Nanobody mutations against the aspartate carbamoyltransferase regulatory chain

Target, the aspartate carbamoyltransferase regulatory chain of Psychromonas ingrahamii: MQKKLQVEAIEHGSVIDHIPVQQGVKIIRFFNLTQTNEKITIGLNLATHTGQKKDLIKVENTFISDKQANQLALFAPHATINQIKDFKVVNKFQVQLPDSFIDVLACPNSNCISHHEPVDTRFYVKKKSTLKLKCHYCEKTFDHLFFSELD

Starting nanobody, numbered sequentially along the chain: QLQLVESGGGLVQPGGSLRLSCEASGFTISGRFMGWYRQAPGKQRELVAFIFNERLIAYADSVKGRFTISRDNAKNTVYLQMNSLRPEDTAIYYCATDLSTKPGRLDFNDYWGKGTPVTVSS

In silico complex, binder last:
């Protein structure tokens, strides 16, 4: 039986938990978490009691809102955000799929005008159960997996 | 011309050590996430370690305590020191980075080296 020796507790900040393996680095980059001098700790391929593996991010003195966290839904649809003050969880929420993603995704259709025109990309969530996204410009619908990992 | 060139792989007995190098050209490694991945035959490629800067380094649980990632910005090179090697560490080791430049976007652009083979066997 293993001891719980993963990452030091934080006094103030956010813990992003239940991240699918290999997505943690993408999340750090997406939120631009390295722009401050605040300490970031990331656990890779952490073992869980269920045998599943996960990534985990702790960031000090940074509080991720539910609106910001919902942008993670494509990469970490089951992720939870724990907001910590004085070493205590003061708020906990799970990411929720937003109605749309604006200027955070590139269109998988290489012929889409959004690759060449100075426009913000826009994707509408068409089916929450299957995570289908429709591009505003080319009107094609894509499975969310087109946005997560490049082969 | 962008390149990531891995070297330092080879055949080693269990308990031995190897130092992998990844020399980048055509871009600078400073300010970028640099990672080492490995892929054994018949298995999925897995992230072994990454470095952003001296404050942000992480390892997969399976190699923590045995492997050390580091970089030398002046040589534009990333290293993976592998100690206490085990047969299950046998794989092709790839250096990789994300060449995307715009934060706040989810359009990652992974770029890979050709890999360097590591075999751990008696």

Every structure and binding outcome here is predicted, and none is measured.

1. Change: Leu106→Pro. Predicted hold on the target: looser. In CDR3, Leu106 sits against target Phe30, Phe75, Val104 and Leu105 and shares a backbone hydrogen bond with that valine. Proline has no amide hydrogen and less reach, which probably explains why these contacts go. The pose shifts, and the starting design remains the baseline.

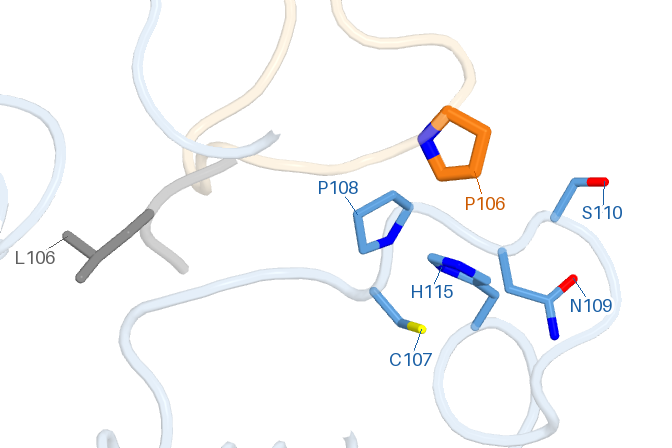
Leu106→Pro near target Pro108, Ser110 and His115, with the old binder overlaid on the new pose (old side chain gray, new orange, target blue). Each close-up shows one of several predicted models, with close polar atoms joined by dashes; only those that persist from model to model count as bonds in the text.

2. The outcome of Ser100→Thr is a predicted gain in binding. Serine at this CDR3 position has no lasting contact, whereas Thr100 hydrogen-bonds through its backbone to target Arg29. The branched side chain may steady the loop in a suitable shape. This mutant becomes the baseline.

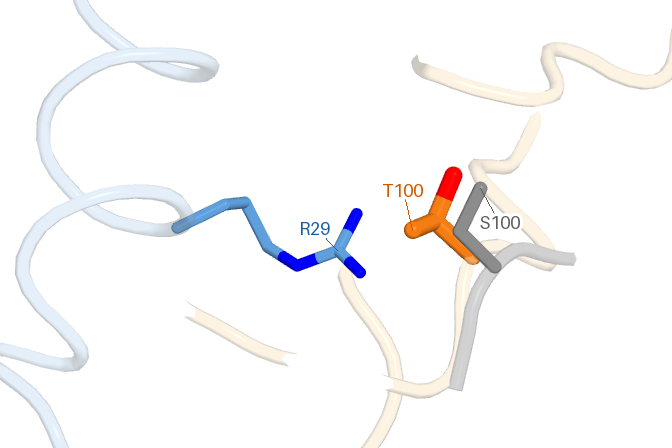
Ser100→Thr beside target Arg29.

3. Phe52→Ile + Pro103→Thr + Arg105→Ile is expected to lower affinity. Binder positions 52 and 103 still touch target Thr34 and Asn32, respectively. In CDR3, Ile105 lies along target residues 103–106 but loses arginine's salt bridge to target Asp103 and hydrogen bond to the target Leu105 backbone. That polar loss may contribute, though no mutation is isolated. The baseline stays.

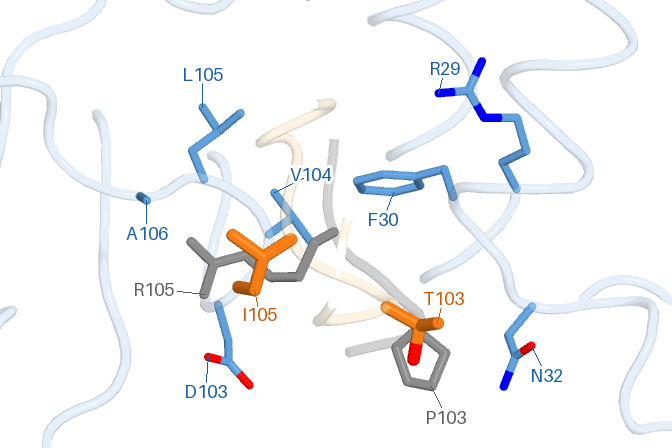
Arg105→Ile + Pro103→Thr with target Asn32, Asp103 and Leu105.

4. Arg55→Met + Ala58→Tyr + Leu106→Met seems to hurt predicted binding badly. In the baseline, Arg55 grazes target Asn37 and Ile40, Ala58 meets target Leu44, and Leu106 occupies the patch around target Phe30. The mutant cannot be placed reliably, so its contacts are unknown. Crowding by tyrosine is one possible cause. Nothing is kept.

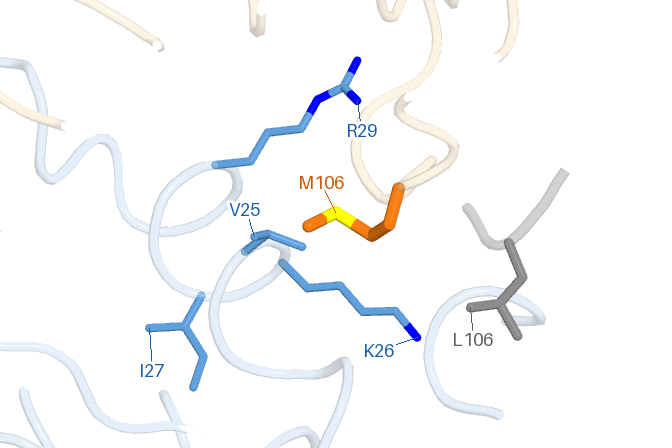
Leu106→Met near target Val25, Lys26 and Arg29, with the old binder overlaid on the new pose.

5. The binder is changed by Asp110→Leu, and a slight enhancement of modelled binding follows. The CDR3 aspartate only brushes target Lys26 and Asp151, and leucine finds no steady partner. Elsewhere, binder Phe50 and Phe52 gain contact with target Ile28, so the benefit may be indirect. Leu110 joins Thr100 in the baseline.

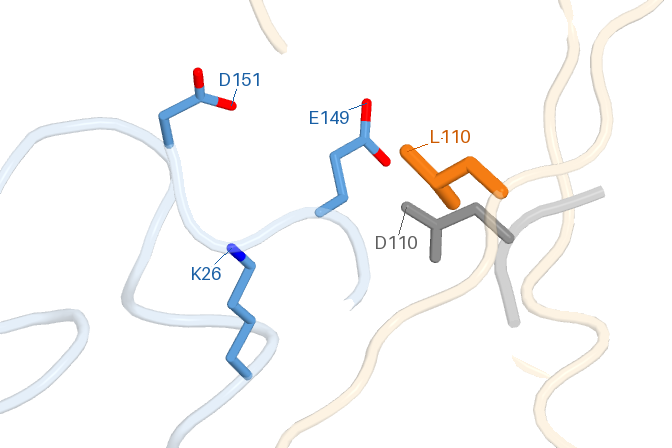
Asp110→Leu with target Lys26, Glu149 and Asp151.

6. With Thr100→Ser + Asp107→Tyr + Phe108→Arg in place, the binder is predicted to fall far below the baseline. All three original CDR3 residues engage target Arg29, and Phe108 also rests on target Val25 and Lys26. No dependable pose emerges. An arginine facing these basic target residues could be repelled, but the other mutations may share the blame. The baseline stands.

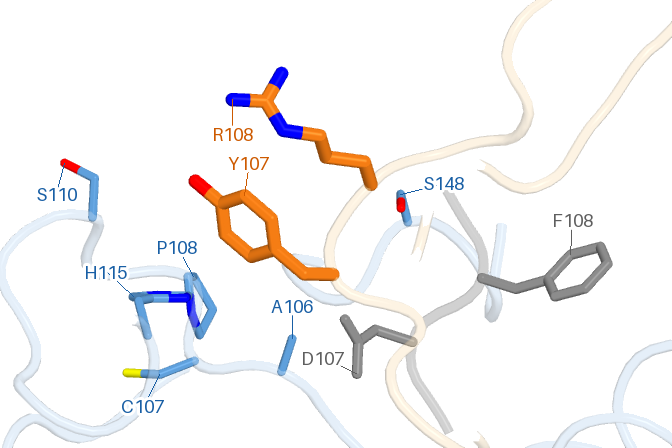
Asp107→Tyr + Phe108→Arg near target Ala106, Pro108 and His115, with the old binder overlaid on the new pose.

7. Change: Leu56→Ile. Predicted hold on the target: neither tighter nor looser. This CDR2 position keeps target Thr34 and Ile40 and trades target Ile42 for Ile28. One hydrophobic contact replaces another, apparently an even exchange. The baseline keeps leucine.

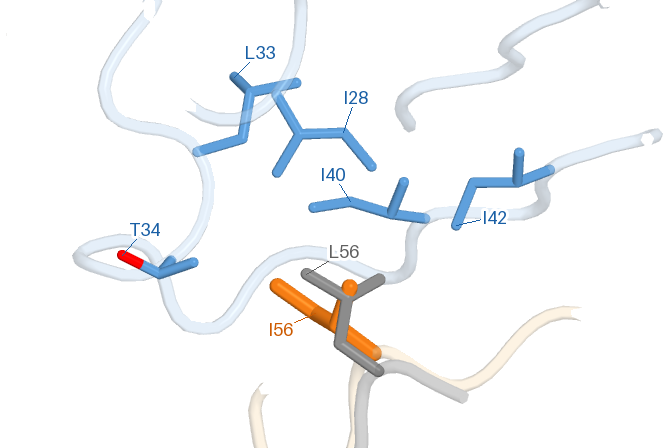
Leu56→Ile among target Ile28, Thr34, Ile40 and Ile42.

8. The outcome of Leu56→Ile + Arg105→Ser + Leu106→Pro is a loss of predicted binding. Ile56 sits as in mutant 7, while Ser105 gives up the salt bridge to target Asp103. Pro106 still touches target Val104 and Leu105 but loses both target phenylalanines and the backbone hydrogen bond. Since Ile56 alone is neutral, suspicion falls on the CDR3 pair. The mutant is dropped.

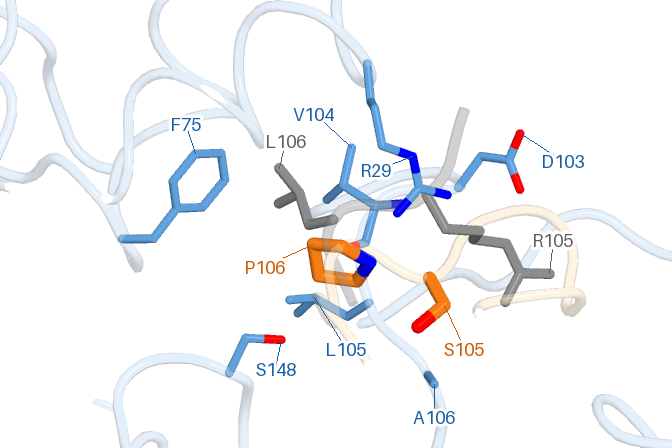
Leu106→Pro + Arg105→Ser with target Phe75, Asp103, Val104 and Leu105.

9. Phe52→Leu is expected to lower affinity. The CDR2 ring rests against target Ile28 and Thr34, which leucine hardly reaches. The pose shifts, and binder Phe50 also loses target Ile28. This surface seems to need the breadth of the ring, and Phe52 stays.

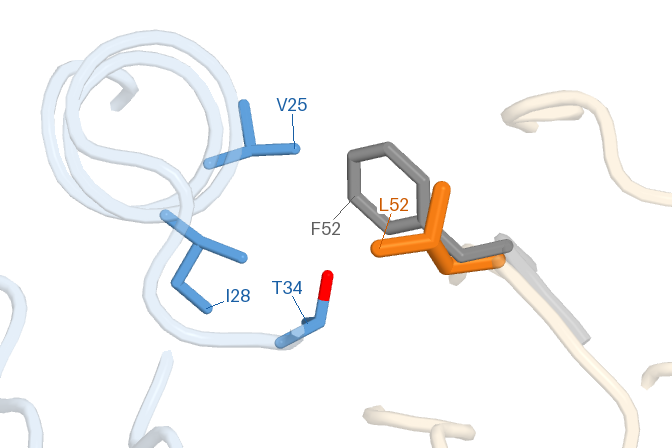
Phe52→Leu with target Val25, Ile28 and Thr34.

10. Phe33→Tyr + Leu106→Pro + Leu110→Asp seems to hurt computed binding severely. Beforehand, Phe33 in CDR1 touches target Val25, Leu106 fills its hydrophobic patch, and Leu110 has no steady partner. The new pose is too uncertain to read. Proline is unfavorable alone and Asp110 reverses a slight gain, so the tyrosine cannot be judged. The baseline is unchanged.

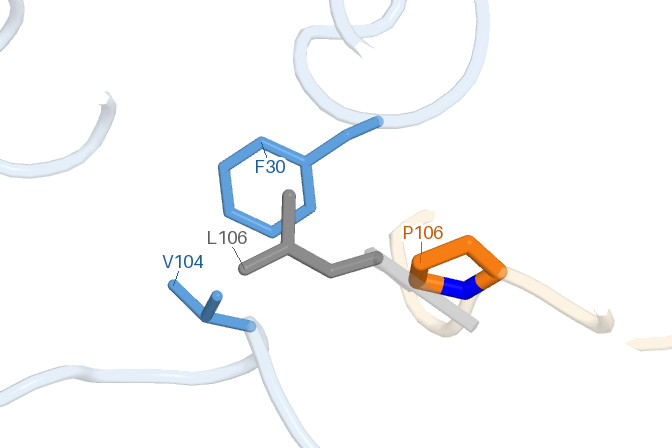
Leu106→Pro near target Phe30 and Val104, with the old binder overlaid on the new pose.

11. The binder is changed by Phe50→Met + Leu56→Val + Asp98→Ser, and predicted binding is impaired. In CDR2, Met50 keeps target Val25 and Leu44 but loses target Ile28 and Ile42, while Val56 reaches only target Thr34. In CDR3, Ser98 touches target Arg29 without aspartate's salt bridge. Thinner packing and the missing charge could both matter. None is carried forward.

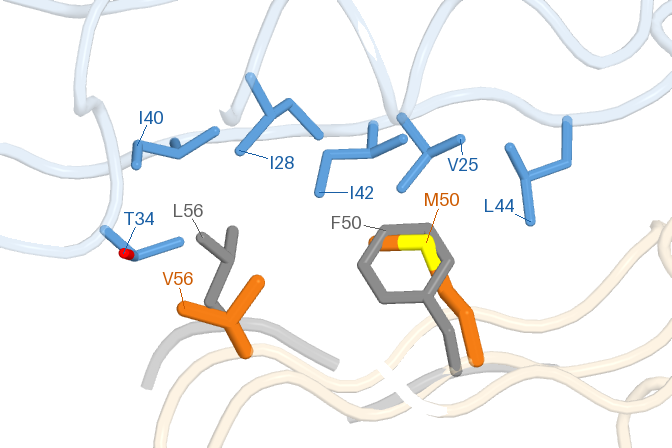
Phe50→Met + Leu56→Val with target Val25, Ile28, Thr34, Ile42 and Leu44.

12. With Ala58→Arg in place, the binder is predicted to underperform the baseline by a wide margin. The CDR2 alanine's methyl group lies against Ile42 and Leu44 on a target strand. The mutant has no trustworthy pose, plausibly because a long, charged side chain cannot fit this close, nonpolar contact. Ala58 stays.

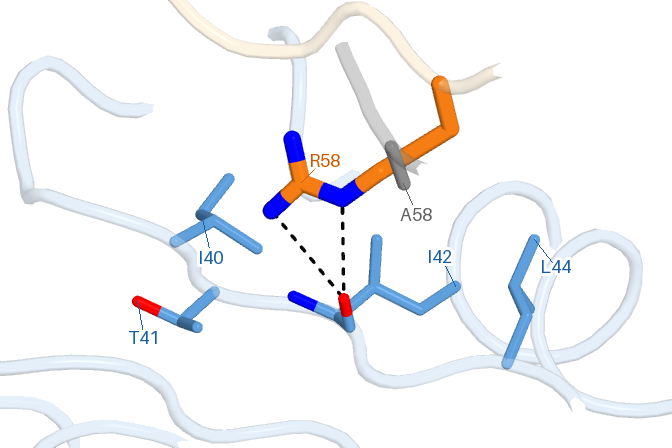
Ala58→Arg with target Ile40, Ile42 and Leu44.

13. Change: Ala58→Ile. Predicted hold on the target: far looser. Isoleucine matches the chemistry of target Ile42 and Leu44, yet the binder again cannot be placed reliably. Together with the arginine and tyrosine-containing mutants, this suggests that size is the limit here. Alanine is retained.

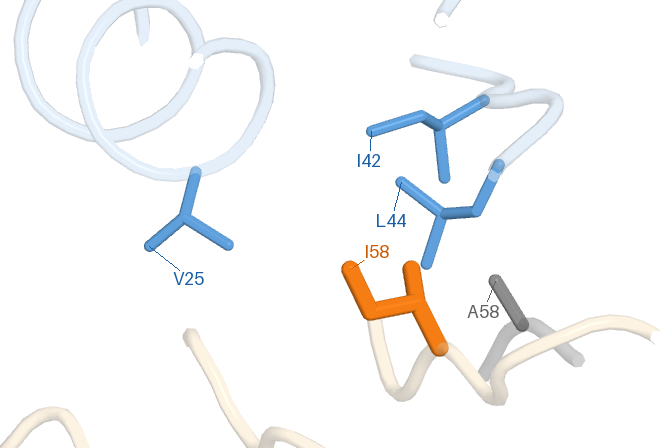
Ala58→Ile with target Val25, Ile42 and Leu44.

14. The outcome of Lys102→Arg is no real change in predicted binding. The CDR3 lysine has no lasting contact, whereas arginine forms salt bridges with target Asp103 and Asp120. The new contacts do not explain the flat result, though charge pairs often barely repay the cost of shedding water. Lys102 remains.

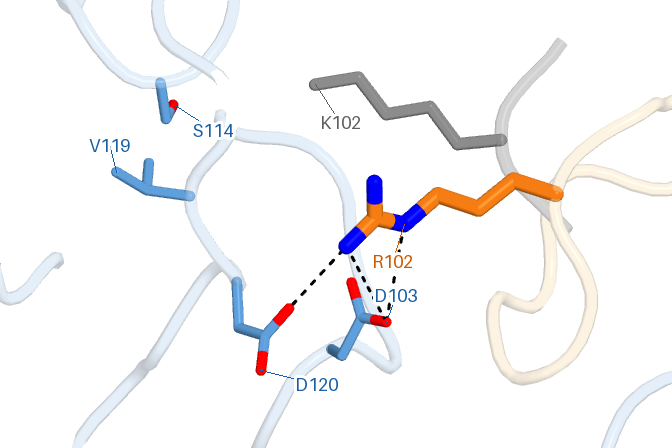
Lys102→Arg with target Asp103 and Asp120.

15. Leu56→Ile + Thr101→Gln + Arg105→Ser is expected to raise affinity. Ile56 again trades target Ile42 for Ile28. In CDR3, Gln101 skims target Arg29, where threonine had no steady contact. Ser105 loses the salt bridge to target Asp103 but keeps its backbone hydrogen bond to target Arg29, and binder Asp107 gains contact with target Ala106. No single mutation can be credited, but mutant 8 shares two of them, which points to proline as its likely problem. All three enter the baseline.

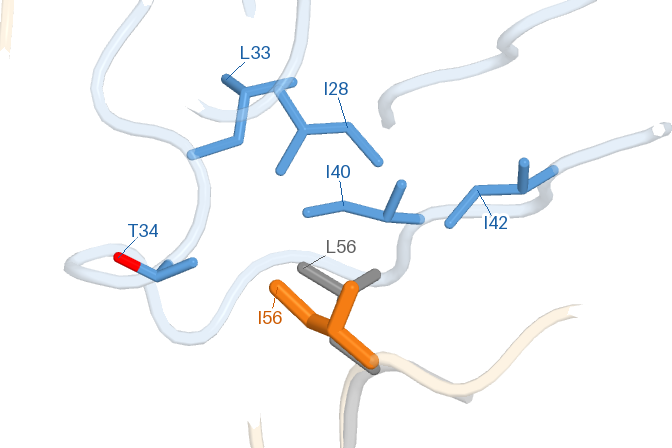
Leu56→Ile with target Ile28, Thr34 and Ile40.

16. Phe52→Ile + Leu106→Pro + Asp107→Thr seems to hurt predicted binding greatly. Ile52 loses target Val25 and Ile28. Pro106 retains only target Phe75 and Val104, without the backbone hydrogen bond. Thr107 loses aspartate's hydrogen bonds to target Arg29 and Ala106. Weakening CDR2 and CDR3 together may explain the size of the drop. The baseline stays.

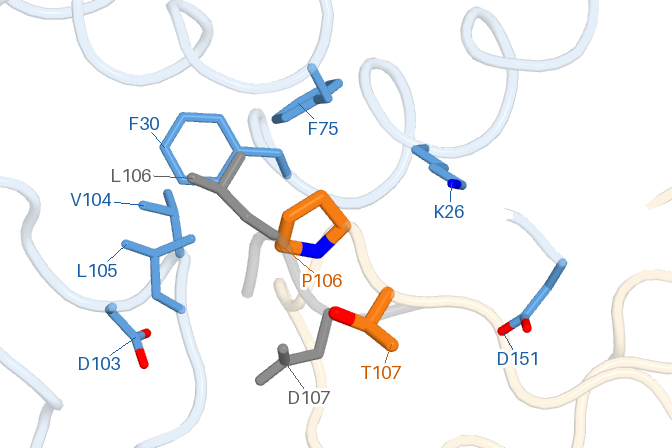
Leu106→Pro + Asp107→Thr with target Phe30, Phe75, Val104 and Asp151.

The best design is mutant 15, carrying Leu56→Ile + Ser100→Thr + Thr101→Gln + Arg105→Ser + Asp110→Leu. It is predicted to bind far better than the starting nanobody, with moderate confidence in the modelled interface.

Final sequence: QLQLVESGGGLVQPGGSLRLSCEASGFTISGRFMGWYRQAPGKQRELVAFIFNERIIAYADSVKGRFTISRDNAKNTVYLQMNSLRPEDTAIYYCATDLTQKPGSLDFNLYWGKGTPVTVSS

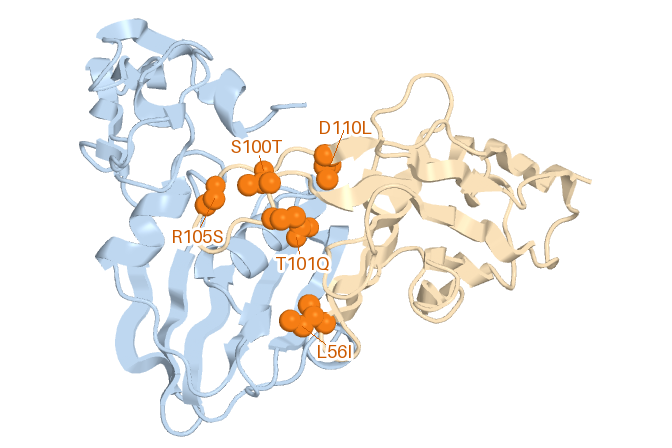
The final complex, with the target pale blue, the binder pale orange and the mutated side chains as orange spheres.

The predictions favor a binder that covers two hydrophobic patches. Against target Val25, Ile28, Ile40, Ile42 and Leu44, CDR2 does best with aromatic Phe50 and Phe52, leucine or isoleucine at 56, and a small alanine at 58. Against target Phe30, Phe75, Val104 and Leu105, binder Leu106 supplies both nonpolar bulk and a backbone hydrogen bond.

Target Arg29 gathers much of the rest of CDR3: a salt bridge from Asp98, packing from Thr100 and Phe108, and backbone hydrogen bonds. Of those side chains, only Thr100 is tested alone. Salt bridges to target Asp103 appear dispensable. The predictions argue against bulk at binder position 58, proline at 106 and a smaller aliphatic residue at 52, and more tentatively against removing the charge at 98 or the ring at 108.